# Mutations in a helical minibinder against the C-deglycosylation enzyme beta subunit

A loop tryptophan, set among prolines and close to a cluster of tyrosines, marks the site that a 63-residue minibinder covers on the C-deglycosylation enzyme beta subunit. Every structure here, like every gain, loss or lack of change, is computed rather than measured.

Target sequence: MYDQHIIFPGSVGNTREGDTVTGWRMGARLPYYRGQILSAVEDIGVTVDGVKVPRESVRFSVRGKTWTLDELETTYDERWEFGEVAEVLVLQPGGLAPGAHTVTASVQLRISYLPWSPVTNCTISATV

Starting binder sequence: REEEREKLKKAMLKRIEDLMRQDFYEYHEEEGKEPTEETLQFLEDMLENVREQFPEWFDKNYQ

All mutations are in the binder. Each mutant is made from and compared with the template, the best design so far, which is initially the starting sequence.

## 1. Position 18

This mutant has serine in place of Asp18, a first-helix residue with no lasting target contact. With the serine, predicted binding holds steady. Ser18 also stays clear of the target, which probably explains the indifference, and Asp18 is retained.

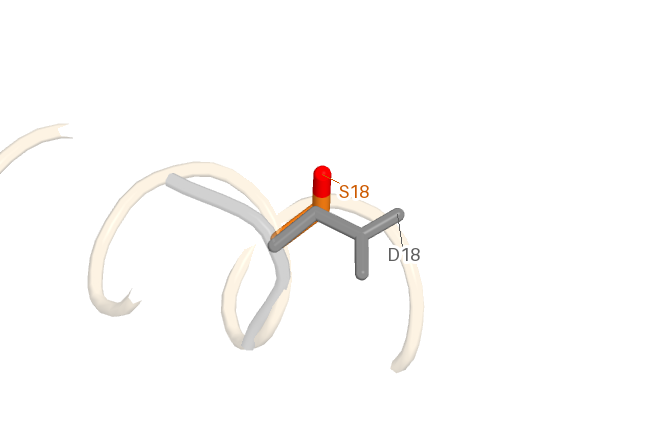
Serine (orange) in place of Asp18 (gray), with no target residue (blue in other close-ups) near enough to draw. The close-ups each come from a single predicted structure, whose polar contacts are dashed; the text follows the consensus of the predictions, so the two can differ.

## 2. Position 49

Glutamate goes in place of Asn49, which hydrogen-bonds from the second helix to the backbone of target Val119. With this mutation, the binder likely ranks alongside the template. Glu49 bonds instead to target Tyr2 and Thr120, apparently an even exchange, and the template is unchanged.

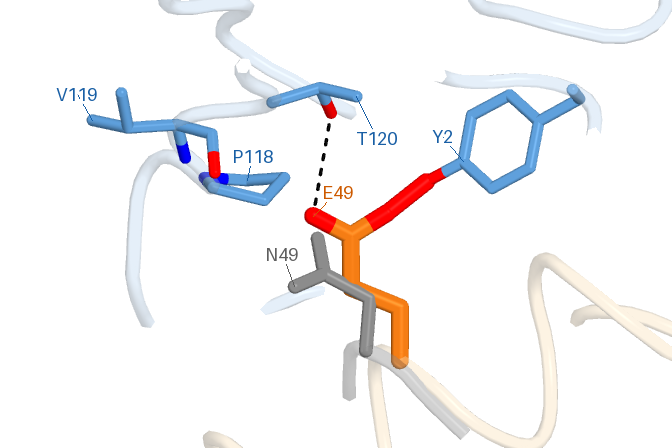
Glutamate in place of Asn49, with target Tyr2, Pro118, Val119 and Thr120.

## 3. Position 27

Aspartate stands in place of Tyr27, whose ring extends from the first helix to lie against target Arg34. Predicted affinity falls below that of the template, so tyrosine stays. Asp27 still touches the arginine and adds a salt bridge to it. The charge pair seems a poor substitute for a broad aromatic face.

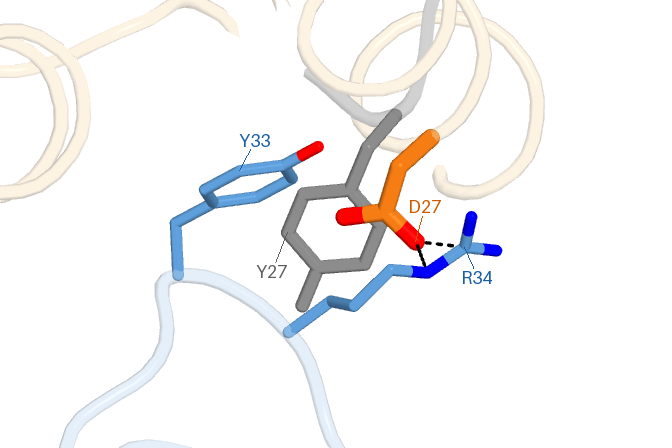
Aspartate in place of Tyr27, with target Tyr33 and Arg34.

## 4. Position 50

The mutation is lysine in place of Val50, a second-helix residue resting against target Leu114 and Trp116. According to the structural model, it decreases binding, and it is dropped. Lys50 keeps those neighbors, reaches target Pro118 and hydrogen-bonds to target Tyr2, while binder Gln53 loses touch with that proline. The cost of putting a charge in a hydrophobic patch probably outweighs the added contacts.

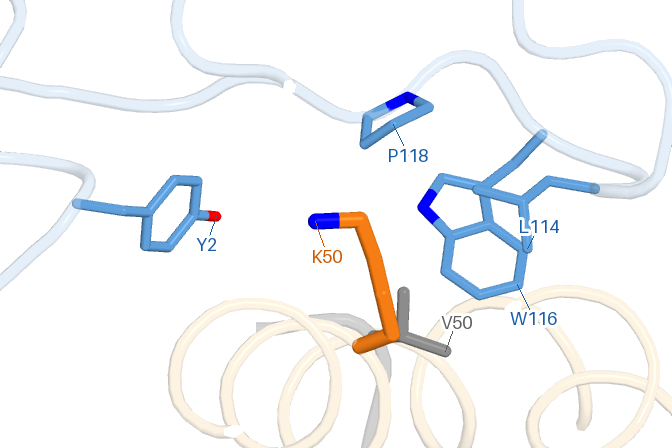
Lysine in place of Val50, with target Tyr2, Leu114, Trp116 and Pro118.

## 5. Position 16

Leucine goes in place of Ile16, which touches target Pro115 from the first helix. With leucine, predicted binding improves, and this mutant becomes the template. Leu16 spans target Leu114, Pro115 and Trp116. Because the two side chains are isomers, the likely cause is shape: branching farther from the backbone appears to suit this loop.

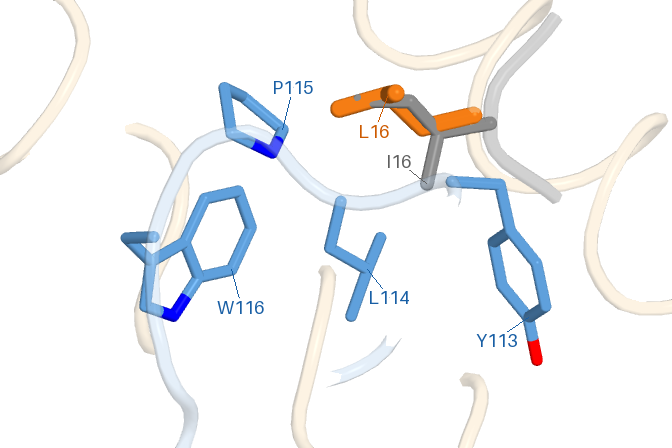
Leucine in place of Ile16, with target Tyr113, Leu114, Pro115 and Trp116.

## 6. Position 20

This mutant carries tryptophan in place of Met20, a first-helix residue that lies against target Tyr113 and hydrogen-bonds through its backbone to target Tyr33. The binder is predicted to rank far below the template, which keeps methionine. Trp20 touches target Tyr32, Tyr113 and Leu114 and hydrogen-bonds to Tyr113, but the backbone bond is gone. The rigid ring may be too bulky to let the helix settle closely.

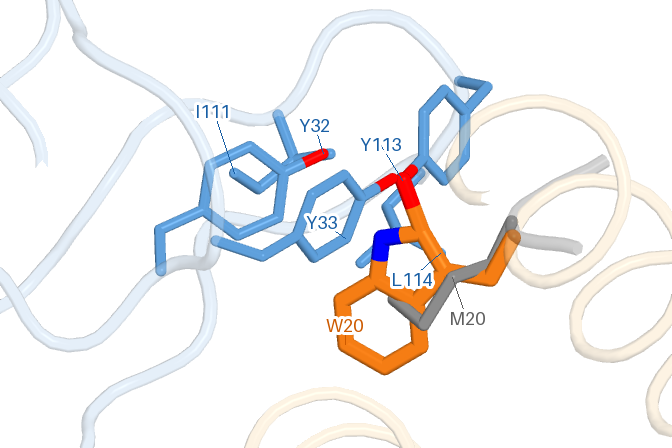
Tryptophan in place of Met20, with target Tyr32, Tyr33, Tyr113 and Leu114.

## 7. Position 42

Valine stands in place of Phe42, a second-helix residue that meets target Tyr2, His5 and Phe82 in the template. Computed affinity stands above that of the template, and valine is carried forward. Val42 sits against target Tyr32, Tyr33 and Phe82. Binder Leu43 now reaches target Tyr33, and binder Met46 reaches target Ile111 and Pro118, suggesting that a smaller side chain lets the helix seat more snugly.

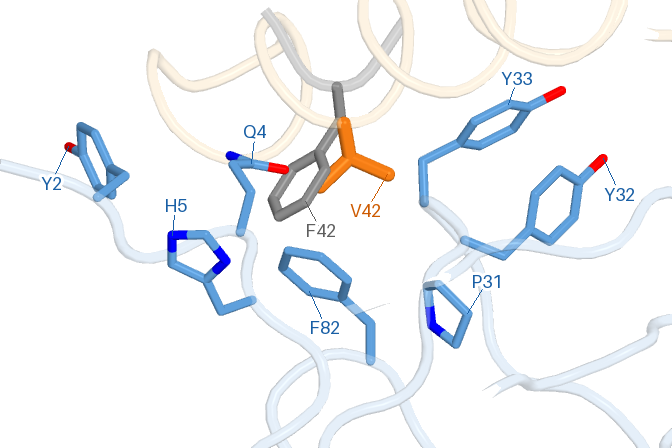
Valine in place of Phe42, with target Tyr2, His5, Tyr32, Tyr33 and Phe82.

## 8. Positions 20, 24, 38 and 42

This mutant combines glutamate in place of Met20, tyrosine in place of Phe24, serine in place of Glu38 and alanine in place of Val42. Binder Met20 and Phe24 both bond through their backbones to target Tyr33, which binder Val42 also touches. Glu38, on the second helix, contacts target Tyr2 and Phe82 and forms a salt bridge with target Arg29.

With these mutations, predicted binding weakens sharply, and the set is discarded. No reliable bound arrangement emerges, so contacts cannot explain the loss. A charge at position 20, among the target's tyrosines, is a plausible cause but is not tested alone.

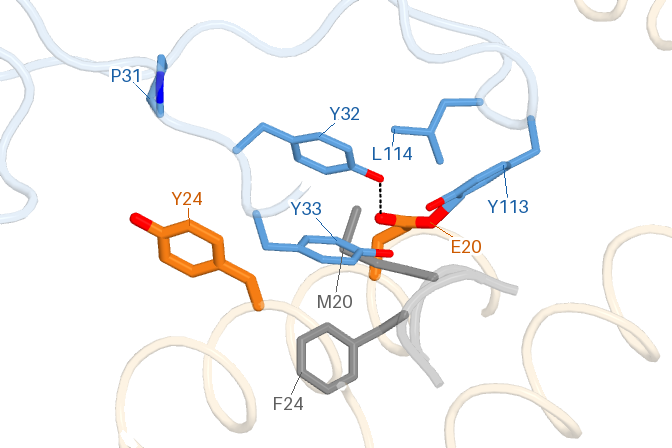
Glutamate in place of Met20 and tyrosine in place of Phe24, with target Tyr32, Tyr33 and Tyr113.

## 9. Positions 8, 16, 46 and 50

Tyrosine goes in place of Leu8, which lies off the interface, and isoleucine in place of each of Leu16, Met46 and Val50. Leu16 and Val50 share target Leu114 and Trp116, while Met46 touches target Tyr32, Ile111 and Pro118. With this set, the binder likely ranks below the template, which is retained.

Ile16 keeps only target Leu114, and Ile46 only target Pro118. Ile50 preserves the valine's contacts, and Tyr8 makes no lasting ones. Thinner packing at positions 16 and 46 may be responsible, in line with the earlier comparison at 16.

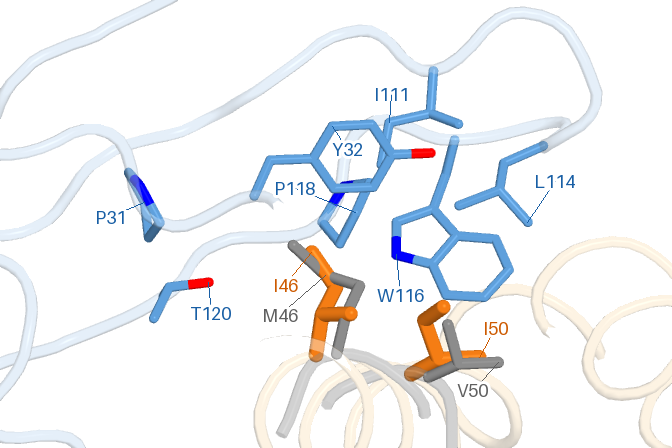
Isoleucine in place of Met46 and of Val50, with target Tyr32, Ile111, Leu114, Trp116 and Pro118.

## 10. Position 19

The mutation is isoleucine in place of Leu19, which leans on target Tyr113 from the first helix. According to the structural model, it leaves binding unaffected, and leucine stays. Ile19 meets the same ring, so this contact seems insensitive to branching.

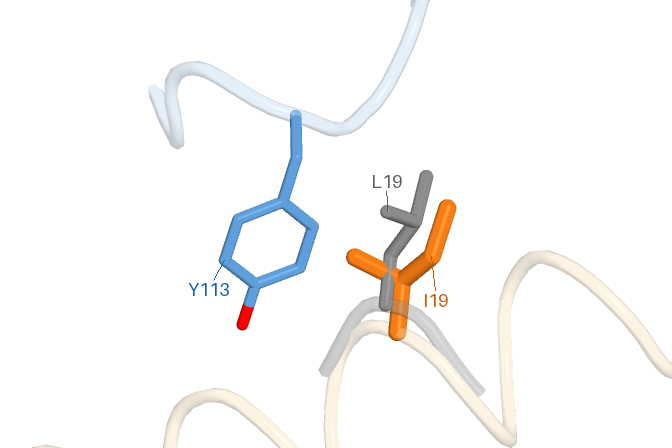
Isoleucine in place of Leu19, with target Tyr113.

## 11. Position 53

Methionine stands in place of Gln53, a second-helix residue that lies against target Trp116 and Pro118 and hydrogen-bonds to that tryptophan and to the backbone of target Val119. With methionine, modelled binding weakens, so glutamine remains. Met53 touches only the tryptophan and makes neither bond. Although binder Asn49 switches from target Thr120 to the Val119 backbone, this apparently cannot replace the lost amide.

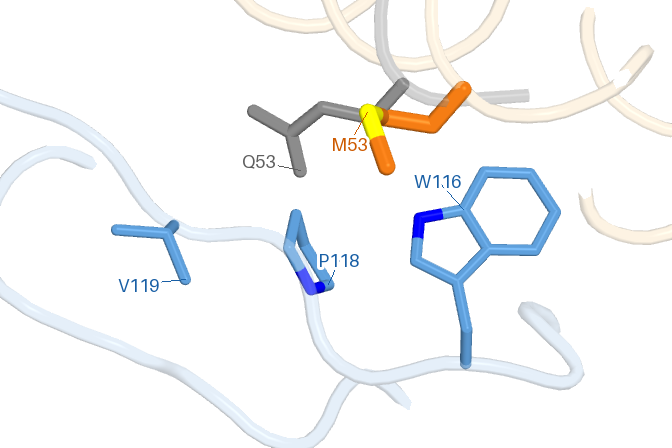
Methionine in place of Gln53, with target Trp116, Pro118 and Val119.

## 12. Positions 19, 34, 42 and 49

This mutant has arginine in place of Leu19, proline in place of Glu34, alanine in place of Val42 and valine in place of Asn49. Leu19 touches target Tyr113, and Glu34 lies in the binder's loop without lasting target contact. Val42 meets target Tyr32, Tyr33 and Phe82, and Asn49 bonds to target Thr120. Predicted affinity stands above that of the template, and all four mutations are carried forward.

Arg19 still lies against target Tyr113, Ala42 keeps target Tyr33 and Phe82, and Val49 makes a nonpolar contact with target Thr120. Pro34 stays off the interface but may stiffen the binder's loop. The contacts, some of which lapse elsewhere, do not clearly explain the gain, and no single mutation can be credited.

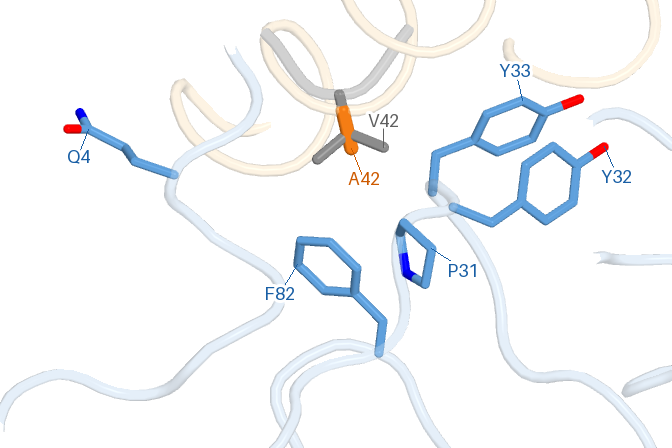
Alanine in place of Val42, with target Pro31, Tyr32, Tyr33 and Phe82.

## 13. Positions 19, 45, 52 and 53

The mutations are phenylalanine in place of Arg19, leucine in place of Asp45, and isoleucine in place of both Glu52 and Gln53. Arg19 rests on target Tyr113. On the second helix, Asp45 grazes target Met1 and Asp3, Glu52 has no regular target partner, and Gln53 bonds to target Trp116 and Val119.

According to the structural model, the set greatly decreases binding, and it is not kept. The mutant cannot be placed on the target with confidence. Losing the Gln53 amide probably contributes, as the methionine mutant suggests, but the other mutations may share the blame.

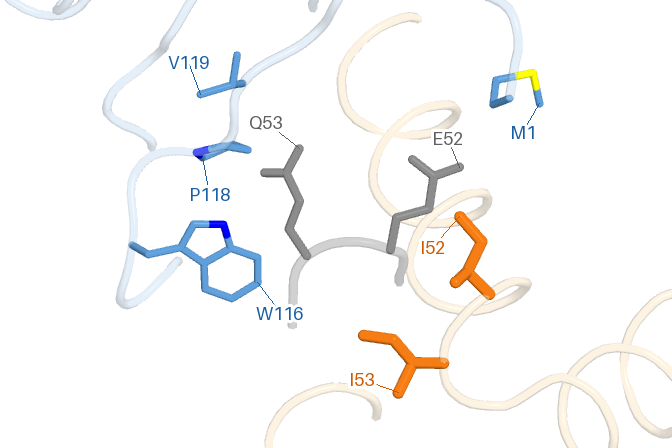
Isoleucine in place of Gln53 and of Glu52, laid onto the template's pose, with target Met1, Trp116, Pro118 and Val119.

## 14. Position 27

Tryptophan goes in place of Tyr27, the neighbor of target Arg34. With tryptophan, expected binding holds steady, and the template keeps tyrosine. Trp27 lies against the same arginine. Taken with the aspartate mutant, this suggests that an aromatic face matters more than the particular ring.

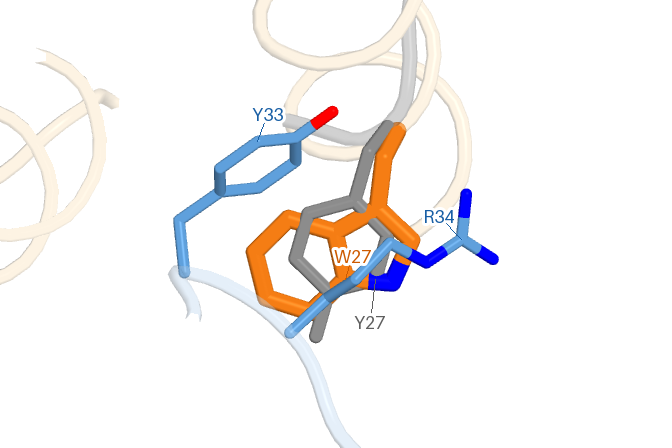
Tryptophan in place of Tyr27, with target Tyr33 and Arg34.

## 15. Positions 23, 27, 48 and 52

This mutant combines asparagine in place of Asp23, histidine in place of Glu48, and arginine in place of both Tyr27 and Glu52. Asp23, on the first helix, hydrogen-bonds to target Tyr33, touches target Tyr113 and forms a salt bridge with target Arg34. Binder Tyr27 flanks that arginine, and neither glutamate has a lasting target contact. With these mutations, the binder likely ranks below the template, which stays in use.

Asn23 retains only the contact with target Tyr113, and Arg27 brings positive charge near target Arg34 and Arg79. Binder His48 and Arg52 remain off the interface. Lost polar bonds and charge repulsion are both plausible causes, but cannot be separated.

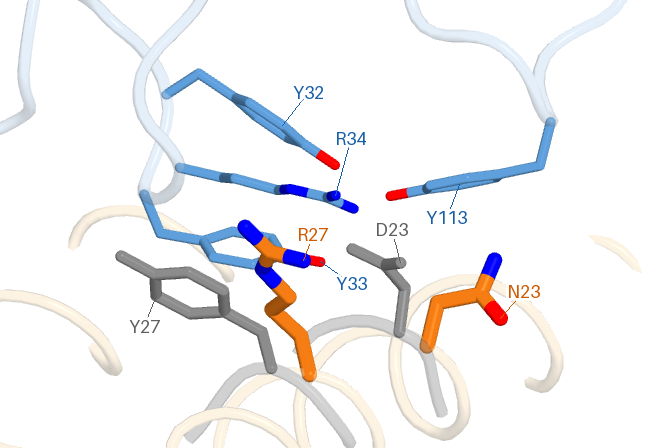
Asparagine in place of Asp23 and arginine in place of Tyr27, with target Tyr33, Arg34 and Tyr113.

## 16. Position 39

Serine stands in place of Thr39, which touches target Phe82 from the second helix. Computed affinity is level with that of the template, so threonine stays. Ser39 keeps the contact, implying that the threonine methyl group adds little.

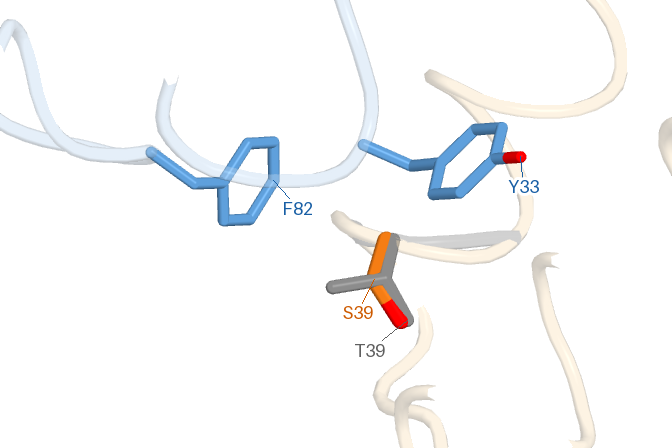
Serine in place of Thr39, with target Tyr33 and Phe82.

## The resulting design and the target's preferences

The best design is mutant 12, which has a confidently modelled interface and is predicted to rank far above the start. It carries leucine in place of Ile16, arginine in place of Leu19, proline in place of Glu34, alanine in place of Phe42 and valine in place of Asn49.

Final binder sequence: REEEREKLKKAMLKRLEDRMRQDFYEYHEEEGKPPTEETLQALEDMLEVVREQFPEWFDKNYQ

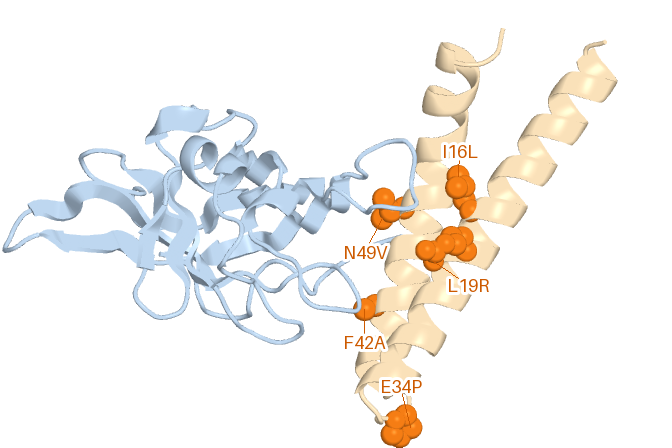
The final complex, with the target pale blue, the binder pale orange and side chains that differ from the start as orange spheres.

The predictions favor a hydrophobic cover for the target loop from Leu114 to Trp116, supplied by binder Leu16 and Val50 together with the untested Phe54 and Trp57. Beside it, they favor glutamine at binder position 53, bonding to target Trp116 and the Val119 backbone. Near the target's tyrosines, they favor flexible methionine at binder position 20, probably also at 46, and a small side chain at 42. Target Arg34 appears best served by an aromatic ring at binder position 27 and, on the evidence of a combined mutant, aspartate at 23. Binder positions 18, 19, 39 and 49 tolerate the single substitutions tried.

The predictions disfavor large rings at binder positions 20 and 42, isoleucine at 16, lysine at 50, a charged replacement for the ring at 27, and loss of the amide at 53. Against this target, they reward close fit and well-placed hydrogen bonds more reliably than added contacts alone.